The target was 4-hydroxybenzoyl-CoA thioesterase from a Planctomycetaceae bacterium: MSSPFVYSQRVEFRDTDAAGVAHFSTFFIWMEEAEHAALRNIGTSVVAKRDGITMSWPRVAAKCDYKSPVRFEDLLEVHVSIEKLGTRSVTYHFVFYSGDRELAVGTITTVCCQLVDGKWTSADIPSDIRAKLESLVIAA

The starting design was a 91-residue minibinder: GGGAGIKMNEDEVMMFLLNLKHHNAYMAEMLGEENQEEIRKVLKKFSKEELEKLAEVLELFVKLVDEIGDEELKKAYEKLKKMVEEVIKEH

The site centered on the target's P58 and R59 and the strand from V60 to Y66. On one side lay the helical residues F24, F28 and E32. On the other, V111, C113 and W120 formed a hydrophobic surface bordered by R88 and S122. The starting binder placed the loop after its first helix along the strand, and its third helix across the hydrophobic surface.

All structures and effects described here were computed, and none was measured experimentally. Each mutant was made from, and compared with, the best design at that point, called the parent.

The first mutant combined K21N, N24D and E67Y, and its predicted binding was weaker. In the parent, K21 grazed target R59, loop residue N24 hydrogen-bonded to the backbone of target R59, V60 and A62, and E67 in the third helix formed a salt bridge with target R88. The mutant could not be placed reliably, and no single replacement could be blamed.

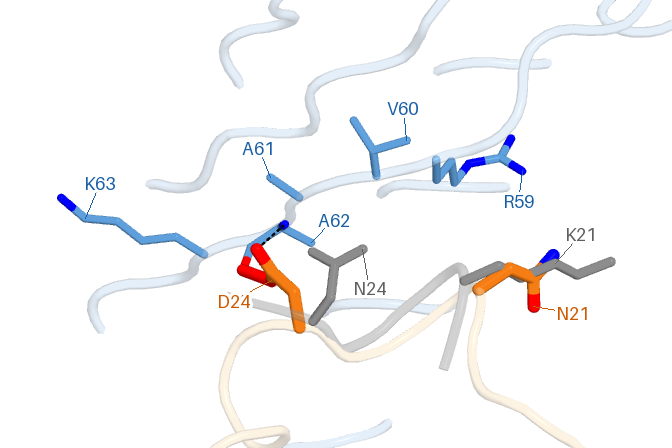
N24D and K21N near target R59 to K63, with old side chains in gray, new ones in orange and target residues in blue. Only one of the repeated predictions is pictured each time, with dashes for its possible hydrogen bonds; the text goes by what most predictions agree on, which may be fewer bonds.

With N24D alone, computed binding went up greatly. Aspartate gave up the asparagine's hydrogen bonds for a salt bridge with target R59. The pose shifted, and binder H23 and A25 gained backbone hydrogen bonds to that arginine. These gains apparently outweighed having a negative charge close to target E32. The earlier loss therefore probably involved K21N, E67Y or both. This mutant became the parent.

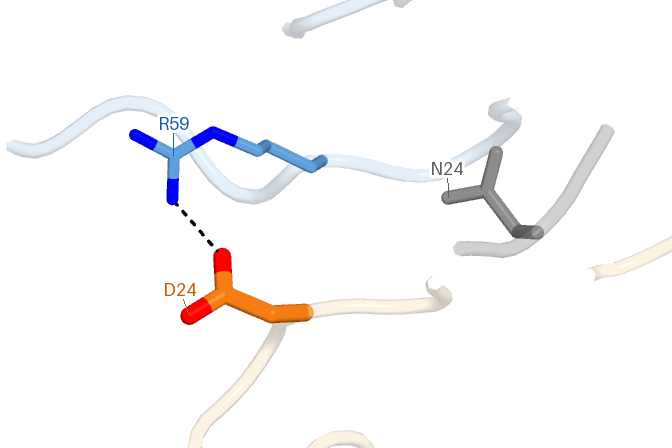
N24D beside target R59, with the old binder laid onto the new pose.

The combination of E29Y, F61W and L64K was strongly disfavored by the calculation. In the parent's third helix, F61 rested on target P58, R59 and V60, and L64 on P58, V60, V111 and C113; loop residue E29 lay against target K63. No dependable pose emerged. Burying a lysine on a nonpolar surface was a plausible cost, though the larger aromatic residues may also have contributed.

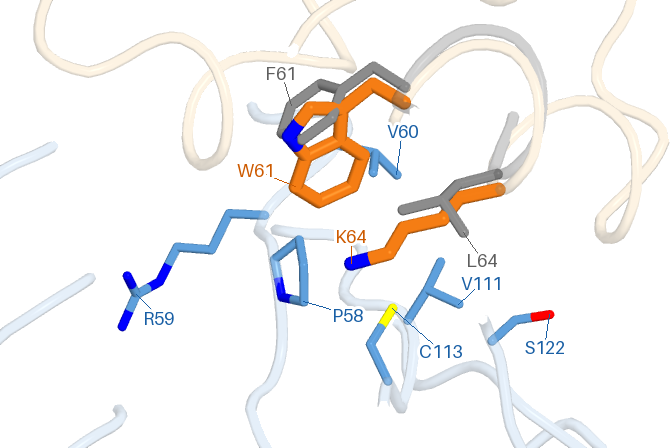
L64K and F61W near target P58, V60, V111 and C113, with the mutant laid onto the parent's pose.

A mutant carrying I6H, E29Q and L64K was expected to be a much weaker binder. It altered the residues touching target F24, K63 and the hydrophobic surface, respectively, and its placement was uncertain. The recurrence of L64K added to the suspicion that a charge did not suit this position, without isolating its effect.

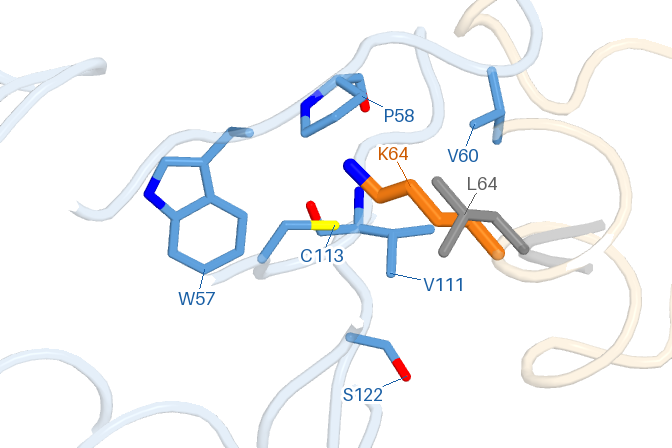
L64K near target P58, V60, V111 and C113, with the mutant overlaid on the parent's pose.

Together, M27Q, K63R and I68M left predicted binding about the same. In the binder's loop, Q27 still touched target F24 and F28, lost S25 and gained a backbone hydrogen bond with A62. In the third helix, R63 reached the backbone of target W120 but approached the positive K119, while M68 settled against target T109. Binder E29 lost its contact with target K63. Gains and costs may have canceled, and the parent was kept.

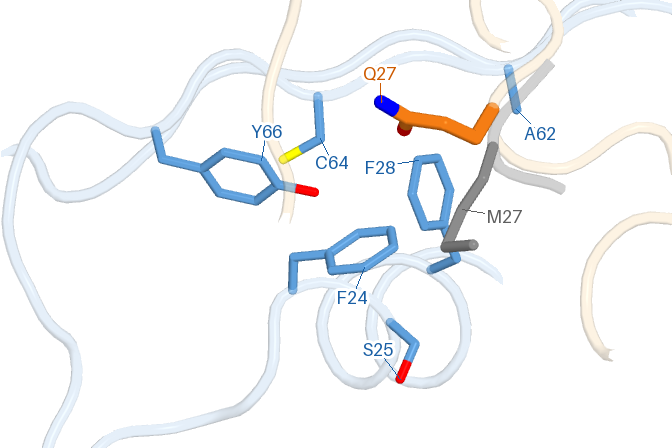
M27Q among target F24, S25, F28 and A62.

The single replacement L64W had a large negative predicted effect. Leucine had fitted against target P58, V60, V111 and C113, whereas the tryptophan mutant had no trustworthy pose. Both side chains are hydrophobic, so the likely difficulty was shape: a broad, rigid indole may not have fitted where the helix met the target.

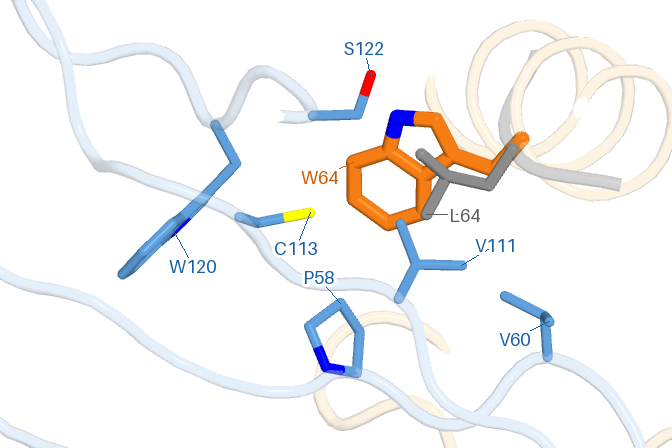
L64W among target P58, V60, V111, C113 and W120.

Computed binding went down sharply with E29Y, F61W and E67Q. The parent's E67 had paired with target R88 and hydrogen-bonded to S122, and a neutral glutamine cannot form that salt bridge. E29Y and F61W also added bulk at residues touching target K63 and P58 to V60. Without a reliable model of the complex, these explanations could not be separated.

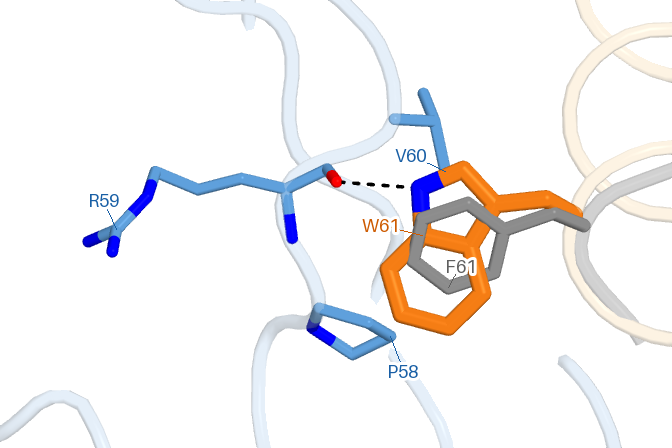
F61W beside target P58, R59 and V60.

For G2V, L64V and E67Y, predicted binding was much weaker. G2 had only brushed target D65, making the helix replacements the likelier causes. Valine is shorter than leucine and less suited to a helix, so it may have underfilled the space by target V111 and C113, while tyrosine removed the charge facing target R88. The pose was too uncertain to confirm either idea.

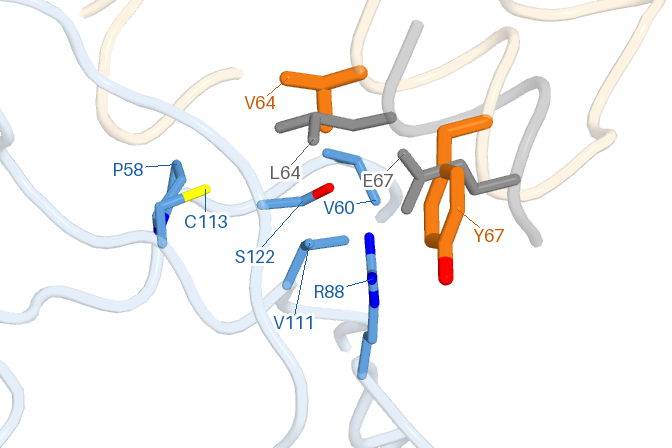
L64V and E67Y near target P58, V60, R88, V111, C113 and S122.

E12R, in the first helix, made no appreciable difference to computed binding. The glutamate had no persistent target contact in the parent, and the arginine only skimmed target S25. Reversing a charge was presumably tolerated because the position was peripheral. The replacement was not retained.

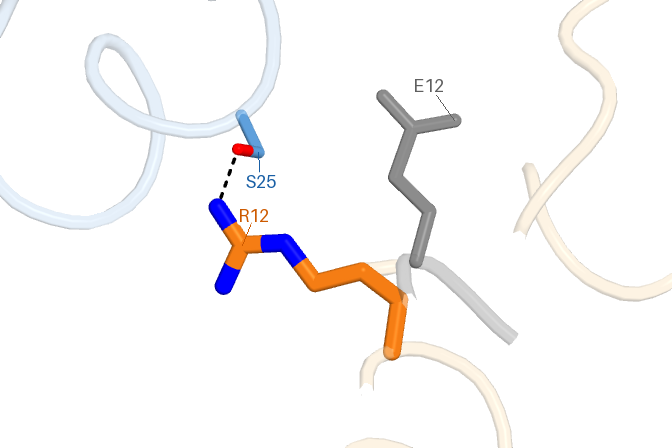
E12R beside target S25.

The loop replacement A25L was disfavored by the calculation. Leucine preserved the alanine's backbone hydrogen bond with target R59 and its contact with V60, and also reached A61. However, neighboring binder Y26 lost a hydrogen bond to target R59. The larger side chain may have disturbed the loop by more than its extra contact was worth.

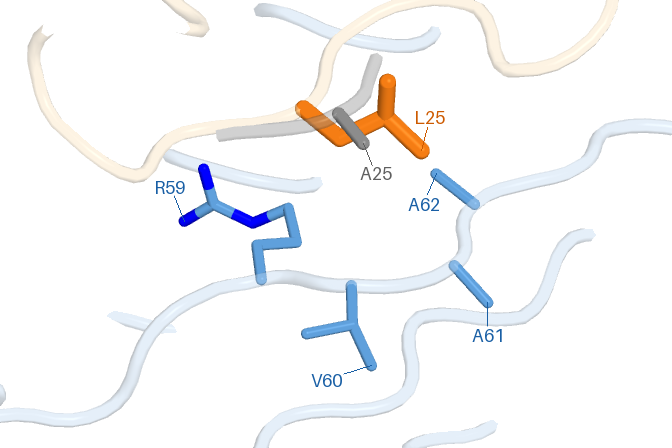
A25L along target R59, V60, A61 and A62.

With E67N, the design was expected to be a far weaker binder. Asparagine kept the hydrogen bond to target S122 but lost the salt bridge to R88. Farther away, binder H23 lost its contacts with target P58 and R59, and binder F61 parted from R59, although binder Y77 gained contact with target V60. This single replacement suggested that glutamate's charge and reach helped seat the whole binder.

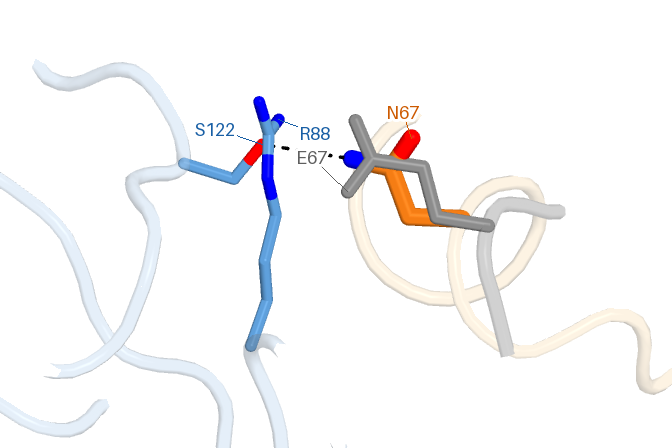
E67N with target R88 and S122.

The predicted effect of H23Q, A28V and K63R together was positive. Q23 kept the contact with target P58 and the backbone bond with R59, but no longer touched W120. V28 retained its backbone bond with target A62 and added contacts with target A61 and K63, as might suit a branched residue beside a strand. Binder R63 hydrogen-bonded to the backbone of target W120, where lysine had made no lasting contact. Binder Y26 lost its bond to target R59, so that bond was evidently dispensable here. No replacement could be credited individually, and all three entered the new parent.

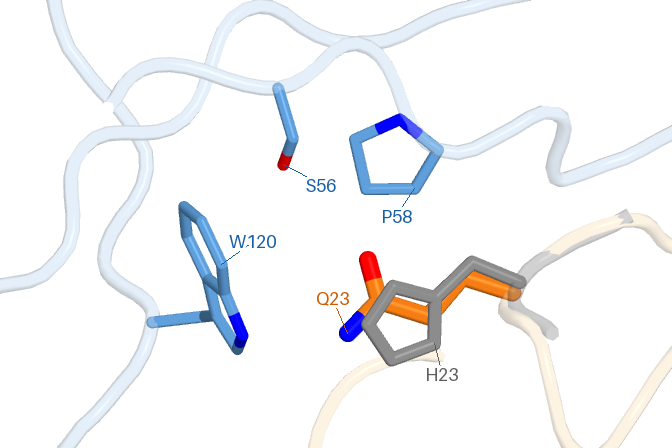
H23Q near target S56, P58 and W120.

On this parent, M27Q alone made predicted binding stronger. As before, glutamine stayed against target F24 and F28, let go of S25 and gained a hydrogen bond with A62. Because that bond joined main-chain atoms, the side chain probably helped indirectly, by changing how the loop lay. The gain came despite binder V28 losing contact with target K63 and binder E29 nearing the negative target D65. The earlier neutral result may have reflected I68M or the different parent. M27Q was carried forward.

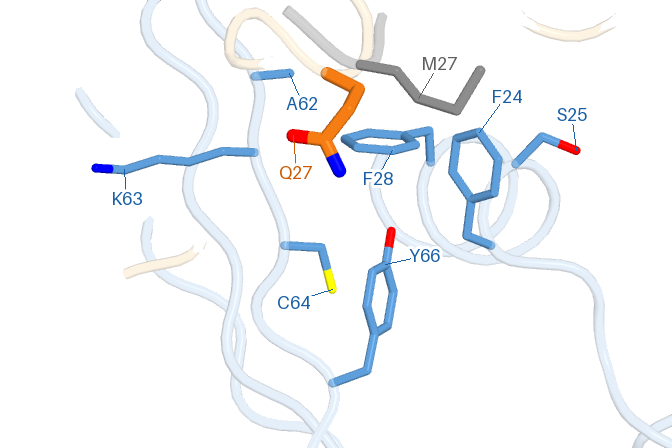
M27Q near target F24, F28, A62 and Y66.

Computed binding was essentially unchanged by E38L. This position lay in the second helix, where neither glutamate nor leucine engaged the target consistently, so the added hydrophobic surface had no evident partner. The parent stayed as it was.

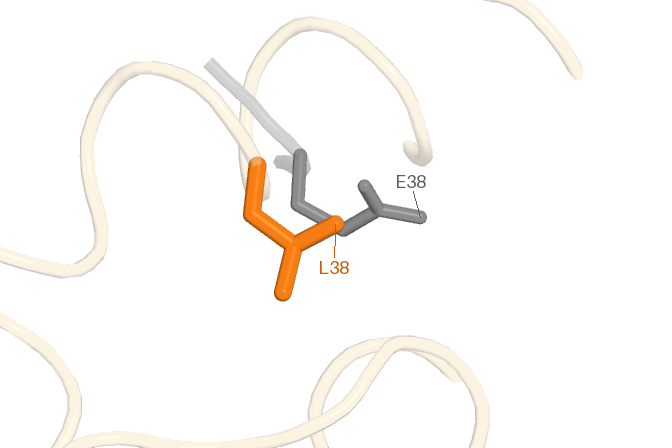
E38L, with no target residue close enough to be drawn.

Combining Q23M, D24N and Q27L had a strongly negative predicted effect. The parent's Q23 and Q27 made backbone bonds with target R59 and A62, and D24 supplied the salt bridge to R59. The mutant had no convincing pose. Reversing N24D was a likely contributor, given its earlier effect alone, but the two hydrophobic replacements could also have unsettled the loop.

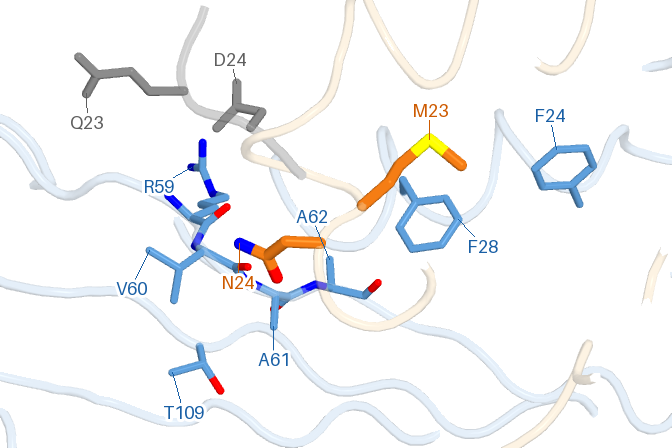
D24N and Q23M near target F28 and R59 to A62, with the mutant laid onto the parent's pose.

M8K, Q27F and R63V together were heavily disfavored by the calculation. Binder M8 had leaned on target F24, which lysine scarcely reached. F27 touched target F24, S25 and F28 but lacked the backbone bond with A62, and V63 lost the bond to target W120. Binder Y26 also came away from target A62. An aromatic ring beside the target's phenylalanines apparently did not offset these losses, whose separate costs remained unknown.

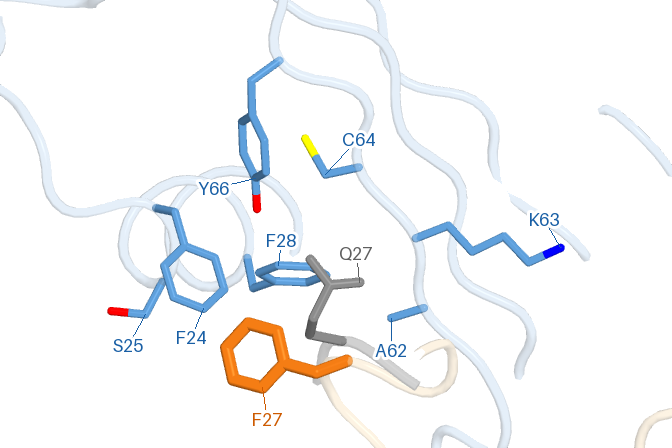
Q27F among target F24, S25, F28 and A62.

With Q27E, computed binding went down. Glutamate kept the contact with target F28 but lost F24 and the backbone bond with A62. Binder Y26 separated from target R59 and A62, and binder E29 from target K63. Since glutamate and glutamine are nearly the same size, the likely cause was the charge, or the loss of the amide's hydrogen-bond donor, beside an aromatic surface. Q27 was kept.

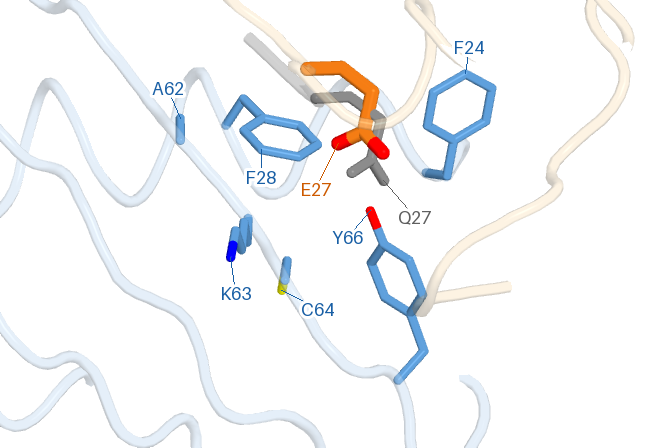
Q27E near target F24, F28, A62 and K63.

The best design overall carried H23Q, N24D, M27Q, A28V and K63R. Its interface was modeled with confidence, and its predicted binding was much stronger than that of the starting design. Its sequence was: GGGAGIKMNEDEVMMFLLNLKHQDAYQVEMLGEENQEEIRKVLKKFSKEELEKLAEVLELFVRLVDEIGDEELKKAYEKLKKMVEEVIKEH

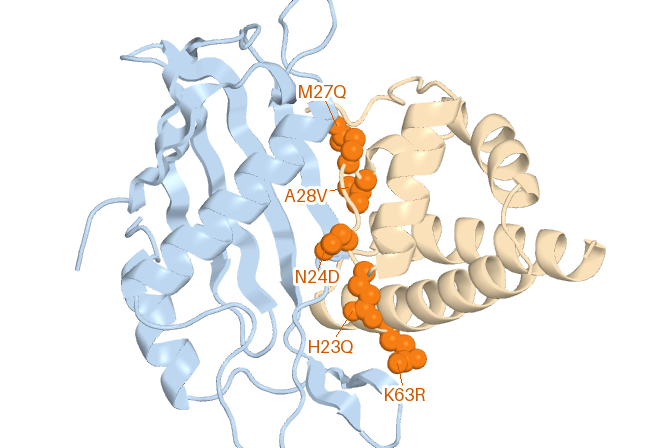
The final complex, with the target in pale blue, the binder in pale orange and side chains that differ from the start as orange spheres.

The predictions favored a binder whose loop, at positions 23 to 28, paired its backbone with target R59 and A62. The clearest gain came from aspartate at 24, facing the charge of R59. At 27, neutral glutamine was preferred to methionine or glutamate beside target F24 and F28, and at 25, small alanine was preferred to leucine. Binder Q23, V28 and R63 were supported only as a group. Binder Y26 touched target F28 and hydrogen-bonded to E32, but was never varied.

In the third helix, the predictions favored a medium-sized hydrophobic leucine at 64, against target P58, V60, V111 and C113, and glutamate at 67, reaching target R88 and S122. Binder L60, F61 and V65 completed the nonpolar face, though none was tested alone. The changes to avoid were extra bulk at 25 or 64, a negative charge at 27, and loss of the acid at 24 or 67. Lysine or valine at 64 and tryptophan at 61 were suspect, having appeared only in disfavored combinations, while the replacements at 12 and 38 offered no predicted benefit.